Side-chain swaps in a nanobody against an archaeal DUF6879 protein

The target was a DUF6879 domain-containing protein from Archaea, possibly a single domain of it. Its site comprised the N-terminus, neighbouring helices and strands, and a loop leading into a strand near the C-terminus.

Target sequence: MLRYFKNFKKYAFRLELLQEYKVDGEKKDFEDFLKTGKIKKEYNDEEYLIIKNAKDRNASMSRVHVFELPLTDYLKFEFKMYKFNELAGEKIFLLDKLDFEKINSNINFDFWLFDDKIVLKMNYDKEGRFLGFEEIRTDLRKFIELKDKLLSISKALKSIS

Starting nanobody: QVQLQESGGGSVQAGGSLKLSCAASGRTFSTLIVGWFRQAPGQDREFVATINPGGSTLYADSVKGRFTISRDNAKNTGYLQMNSLKPEDTAVYYCAAFKSSKYPPLFLYDYWGQGTQVTVSS

Predicted starting complex, target first:
Amino acid sequence: MLRYFKNFKKYAFRLELLQEYKVDGEKKDFEDFLKTGKIKKEYNDEEYLIIKNAKDRNASMSRVHVFELPLTDYLKFEFKMYKFNELAGEKIFLLDKLDFEKINSNINFDFWLFDDKIVLKMNYDKEGRFLGFEEIRTDLRKFIELKDKLLSISKALKSIS
Amino acid sequence: QVQLQESGGGSVQAGGSLKLSCAASGRTFSTLIVGWFRQAPGQDREFVATINPGGSTLYADSVKGRFTISRDNAKNTGYLQMNSLKPEDTAVYYCAAFKSSKYPPLFLYDYWGQGTQVTVSS
């Protein structure tokens, strides 16, 4: 995966569909958020640098997160964490699940799309823990069209106070 | 760093069985997602199976019901039991491990073994 994030030239796009992801490296910070309502100010890990380096080479990174209301505690935490992604240069968009369903897409899984050339299908168990990825290199038009549609109807995070 | 070494490949007649092993070193194996991928000559690498630290599994449709992924955290080893082998299962089989990044939404780290050949003759 790391090579795709370092080597894309035009864009990387992420669709996120889950209302909770269980990520071990995030557990402590999420528990602290549940107790205090606050997140850490400093965010200088490898993810930040990947986003920053893409912006520095004039490549774009964007993401659409489909959410349900009322927001889960995890999404409240995650949307605050997205501010660090935005500071690094990622464009974050949110879409209500009801509006996502109106698209009536056959694509109903999380994915990364790079440069119109490859999709990584992101697999999760029922608890929201990562199960690895699958590479899709053919029939990419449906993913590209879905990306364009999602970006056209989703609301930018920075426009939501 | 994680280093992965596959073993157990070889030649077998159609209908036979093989068990692949993936020995991991360098990090705590129990926190990694372990997977098997395969590549036939002239083709893209194909997903076969994964198992996460919680024991949840995923299989490609082409191997479901015939292959079983497992792990032994005490031995830092993953396994792929391959039964009812077919000529189309002929490929180099790669062990992979995935480590989550500190923060979502990126899972950046993937580690790969050098591969082990599996050949299924008719």

Numbering runs sequentially along each chain, without an antibody scheme. All structures were modelled and all effects on binding were predicted from those models, not measured. Each trial made swaps in the baseline, the best nanobody so far. Initially, CDR2 lay against target D125 and L131, while CDR3 reached across target F5, E46 and E47.

Trial 1 combined T50N, S56E and Y103W and scored far below the baseline. No reliable binding arrangement emerged. Binder T50 had hydrogen-bonded to the target L131 backbone, S56 to target D125, and Y103 had rested against target M81. Glutamate beside D125 may have been repelled, but no swap was isolated.

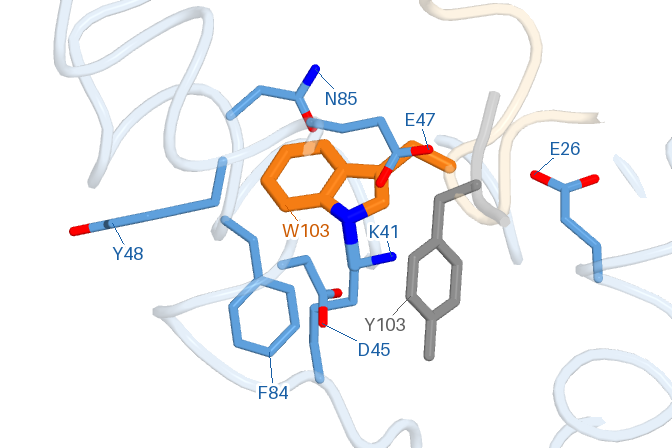
Y103W near target K41, D45 and E47, with the old side chain gray, the new one orange and target residues blue. In every panel, a dashed line is a polar contact in that particular model; the text follows the consensus of the predictions, so the two can differ.

Trial 2, S100R with F107N in CDR3, scored level with the baseline and was not kept. The arginine leaned on target V23, which serine had only grazed. The asparagine stayed against target F130 and hydrogen-bonded to target Y124. Binder D110 lost its salt bridge to target R3, perhaps offsetting these gains.

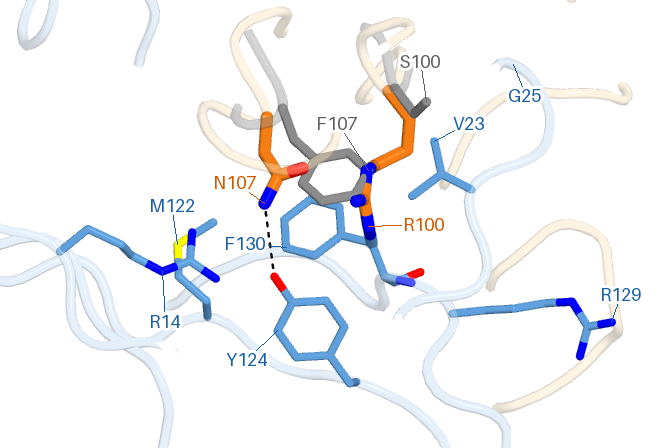
F107N and S100R near target V23, Y124 and F130.

In trial 3, S100L and Y109H had a positive predicted effect and entered the baseline. Leucine gave position 100 a nonpolar contact with target F130. Histidine preserved tyrosine's hydrogen bond to target E46 and added one to the target M1 backbone. Either could have helped. In this model, binder F107 occupied a largely hydrophobic pocket including target F5, I50, I51 and M61.

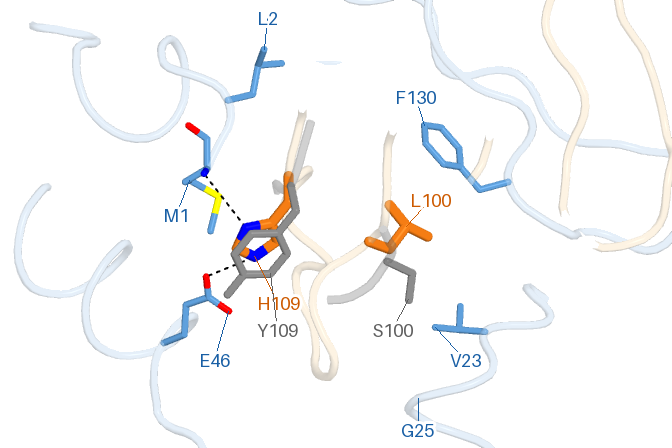
Y109H and S100L near target M1, E46 and F130.

L100M and P105I, in trial 4, were inferior by the score. Methionine retained the contact with target F130. Proline had fitted against target E47, I51 and W112, whereas isoleucine made only glancing contacts, suggesting that the compact, rigid ring suited this part of CDR3.

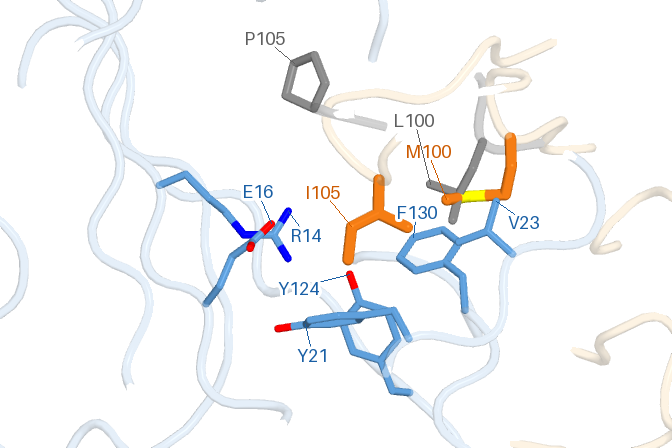
P105I and L100M near target R14, E16 and F130, with the old binder laid onto the new pose.

Trial 5 paired Y103L with P105F, and the predicted effect was strongly negative. Tyrosine had lain against target E47 and M81, with its backbone bonded to E47; leucine met target E26 instead. Despite its size, phenylalanine scarcely reached proline's former partners, so the loop probably seated less well.

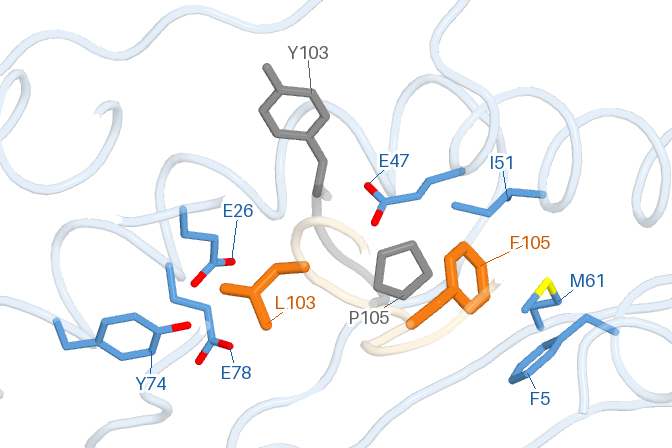
P105F and Y103L near target E26, E47 and I51.

With P104M and F107Y, trial 6 scored below the baseline. The pose shifted, and position 104 lost target M81, Y82 and a backbone hydrogen bond to target N85. Tyrosine 107 lay by target F130 and F133, outside phenylalanine's pocket. Its hydroxyl may have been hard to bury, although losing the proline could also have moved the loop.

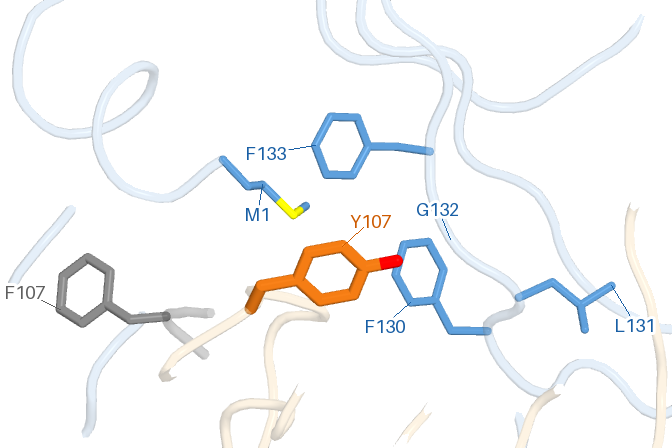
F107Y near target M1, F130 and F133, with the old binder laid onto the new pose.

The predicted effect of P104I and P105H in trial 7 was negative. Histidine hydrogen-bonded to target E16, Y74 and E78, but isoleucine made little contact, and binder F107 lost target I51 and M61. The new polar bonds apparently did not repay the lost packing.

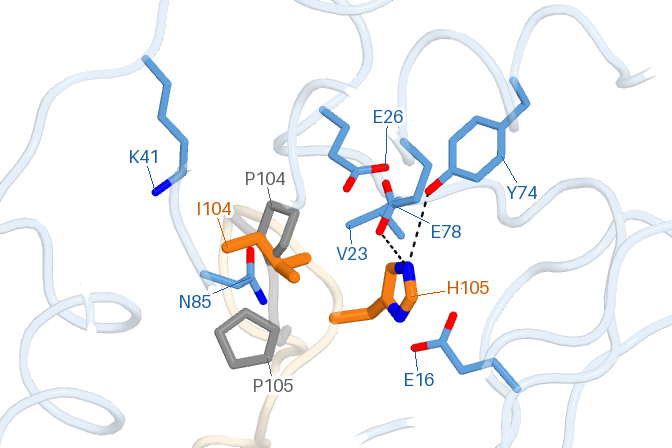
P105H and P104I near target E16, Y74 and E78, with the old binder laid onto the new pose.

Trial 8 introduced F98W and L108N, which were far inferior by the score. Leucine had nestled among target L2, F5, F130 and F133. In a shifted pose, asparagine bonded to target E46 instead, and tryptophan traded target F133 for F130 and G132. A polar amide was probably a poor match for leucine's hydrophobic surroundings.

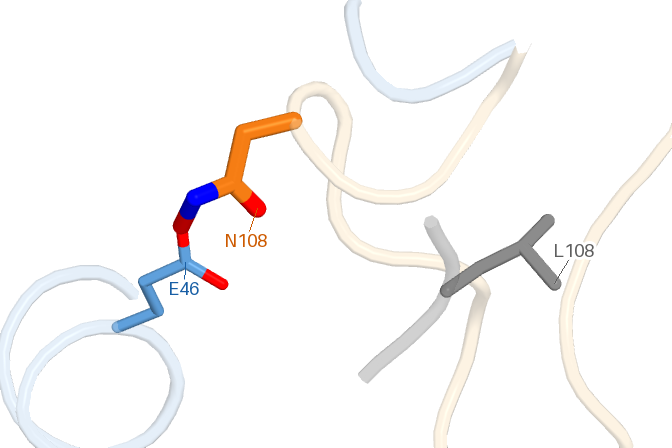
L108N near target E46, with the old binder laid onto the new pose.

P105Q, L108K and H109P together placed trial 9 far below the baseline. The nanobody took a different pose, with all three residues near the target's N-terminus. Lysine brought charge to a position that had faced nonpolar groups, and proline could not reproduce histidine's hydrogen bonds to target M1 and E46.

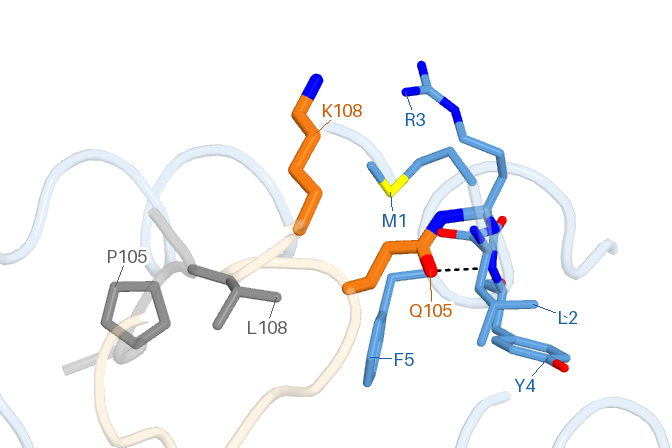
P105Q and L108K near target M1, L2 and F5, with the old binder laid onto the new pose.

Trial 10 made T50H and N52Y in CDR2, with a strongly negative predicted effect. The complex could not be modelled with confidence. The original small residues had hydrogen-bonded to target D125 and the backbone of target F130 and L131, a close approach that rings may have obstructed.

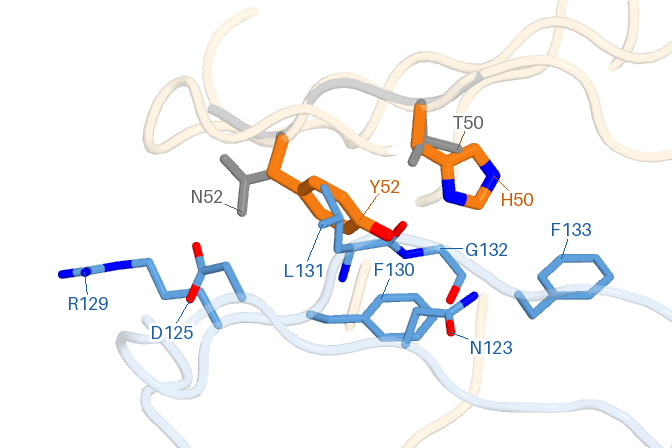
N52Y and T50H near target D125, F130 and L131, with the variant laid onto the earlier pose.

In trial 11, T57P and L108I scored far below the baseline. Isoleucine kept the backbone pairing with target L2 but lost target F5 and F133. Position 57 remained peripheral, yet binder N52 and S56 lost contacts. Proline may have distorted CDR2, or isoleucine's earlier branching may have spoiled the fit.

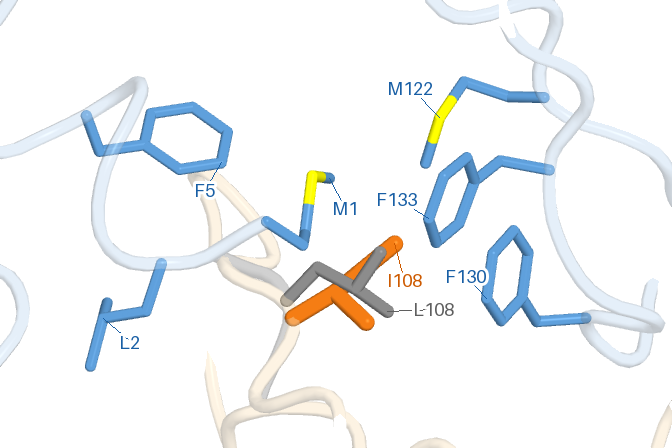
L108I near target L2, F5, F130 and F133.

Trial 12, comprising S56F, L58Y and K102N, was much inferior by the score. Tyrosine gained a hydrogen bond to target E134, but phenylalanine met target R129 in place of D125, and binder N52 also lost its bond to D125. Asparagine 102 lacked lysine's backbone bond to target E47. Both CDR2 and CDR3 thus gave up likely anchors.

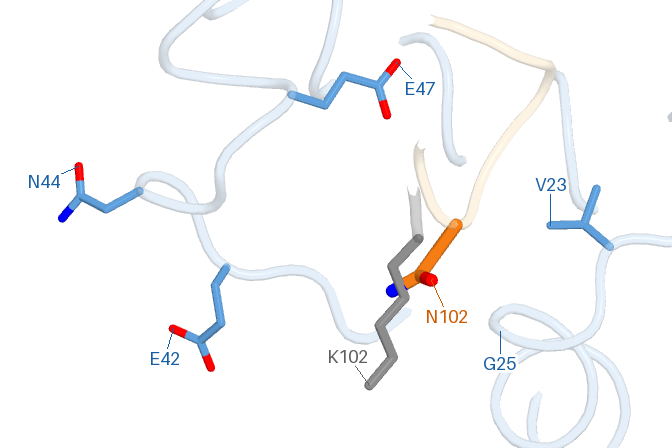
K102N near target G25 and E47.

F98L, K99R and L106Y scored above the baseline in trial 13 and were carried forward. Leucine 98 maintained contact with target F133, and neither residue at 99 engaged the target steadily. Tyrosine 106 kept leucine's contact with target V23 while adding hydrogen bonds to target E26, Y74 and E78. A ring bearing a hydroxyl suited this mixed surface, making it the likeliest contributor.

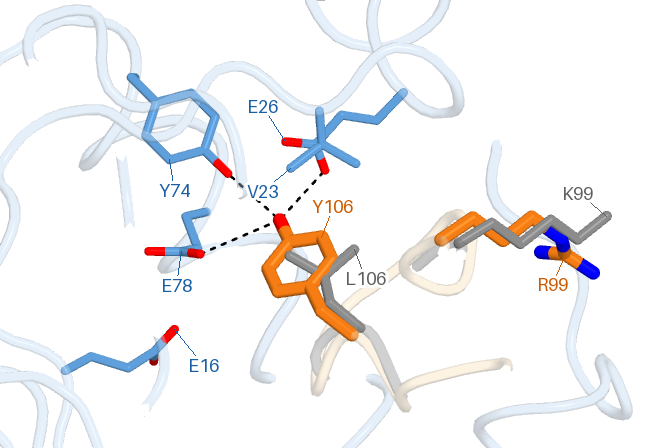
L106Y and K99R, with target V23, E26, Y74 and E78.

Trial 14 combined N52S with the reversion Y106L, and the predicted effect was strongly negative. Leucine retained only target V23. The shorter serine lost asparagine's bonds to target D125 and the F130 backbone, and binder S56 also left D125. Both polar networks were disrupted, so their shares could not be separated.

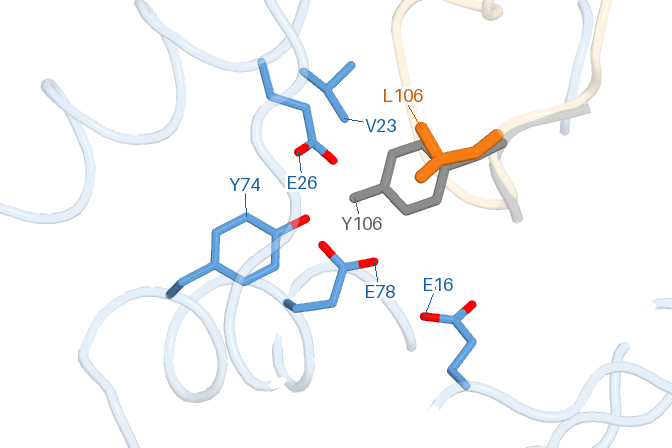
Y106L near target V23, E26, Y74 and E78.

For trial 15, L100W and Y103Q scored far below the baseline. Tryptophan held target F130 and added V23. Glutamine, however, met only target Y43, whereas tyrosine had spanned target D29, K41, E47 and M81. Hydrogen bonds from binder S101, K102 and P104 also vanished, suggesting that the tyrosine had braced the loop.

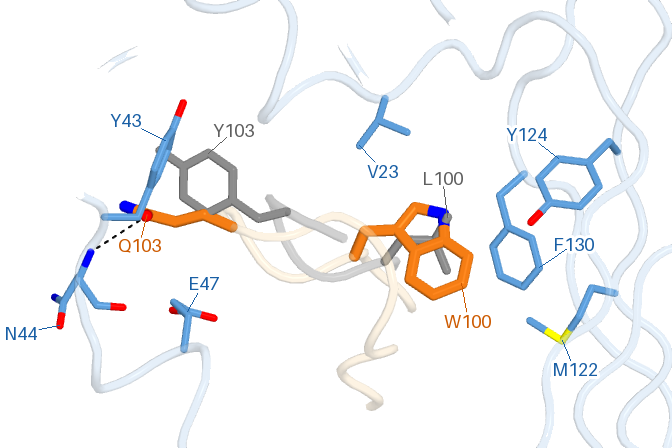
Y103Q and L100W near target V23, Y43, E47 and F130.

Trial 16 made I33V and P104Q, which were superior by the score and joined the baseline. In CDR1, valine touched target L131 as well as F130. Glutamine kept the backbone bond to target N85 and added hydrogen bonds to target E16, R63, Y74 and Y82. Its amide, both donor and acceptor, plausibly satisfied polar groups that proline, methionine and isoleucine could not.

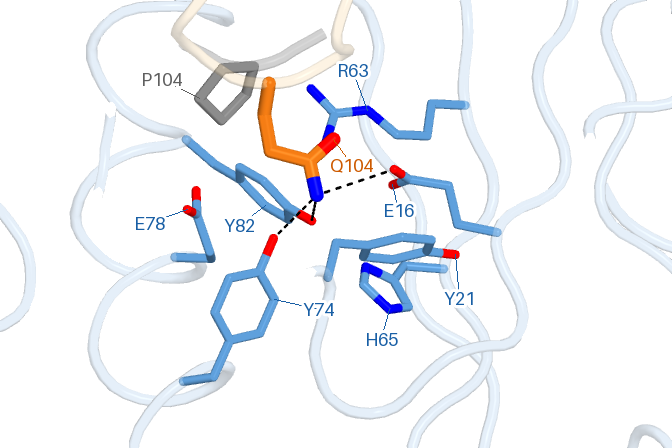
P104Q near target E16, R63, Y74 and Y82.

The predicted effect of F107S and L108H in trial 17 was strongly negative. Serine vacated the pocket lined by target F5, I50, I51, M61 and W112. Histidine moved to target E46 and I50, leaving the aromatic cluster that had held leucine. Lost hydrophobic burial was the probable cost.

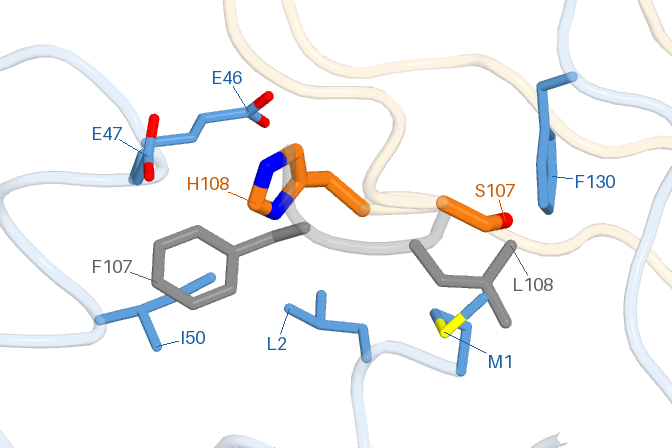
L108H and F107S near target L2, E46 and I50, with the old binder laid onto the new pose.

Trial 18, Y106I with F107Q, was inferior by the score. Isoleucine lacked tyrosine's hydrogen bonds and only brushed the target, while glutamine retained just target F5 and I50 from the pocket. New salt bridges, from binder R45 to target E135 and binder R99 to target E46, apparently did not compensate.

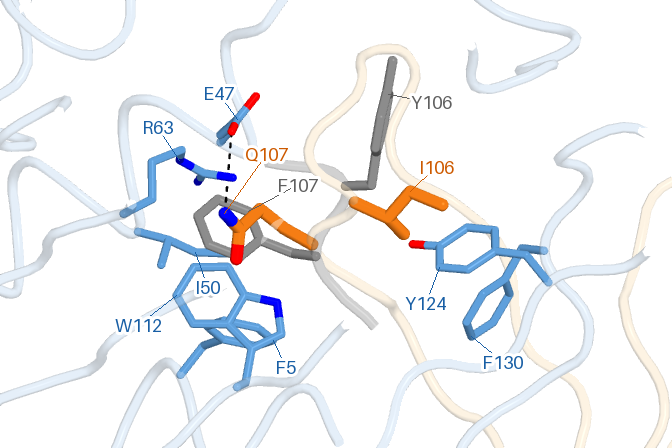
F107Q and Y106I near target F5, I50 and W112.

The best design overall came from trial 16. It carried I33V, F98L, K99R, S100L, P104Q, L106Y and Y109H, scored far above the starting nanobody and had a confidently predicted interface.

Final nanobody: QVQLQESGGGSVQAGGSLKLSCAASGRTFSTLVVGWFRQAPGQDREFVATINPGGSTLYADSVKGRFTISRDNAKNTGYLQMNSLKPEDTAVYYCAALRLSKYQPYFLHDYWGQGTQVTVSS

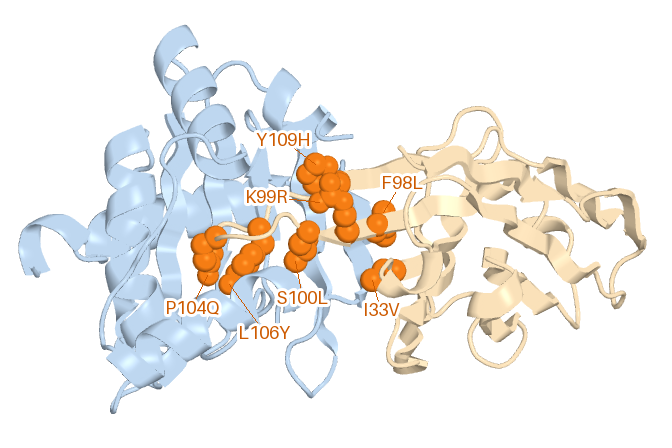
The final complex, with the target pale blue, the binder pale orange and side chains differing from the start as orange spheres.

The predictions favored an interface carried by CDR3, with nonpolar and polar patches matched separately. Binder F107 filled the pocket around target F5, I50 and I51, although an asparagine there was tolerated before the loop adopted this arrangement. Leucines at 98, 100 and 108 covered target F130 and F133, and proline suited 105. At the polar patch, the preferred side chains combined packing with hydrogen bonding: tyrosine at 103 toward target D29, glutamine at 104 toward target E16, R63 and Y82, and tyrosine at 106 toward target E26, Y74 and E78. Histidine at 109 engaged target E46. In CDR2, the small polar T50, N52 and S56 held target D125 and the nearby backbone.

Since swaps always came in groups, these preferences remained inferences. The predictions disfavored bulky or acidic replacements at those CDR2 positions, polar or β-branched residues at 108, removal of Y103 or P105, and new hydrogen bonds gained at the expense of established packing.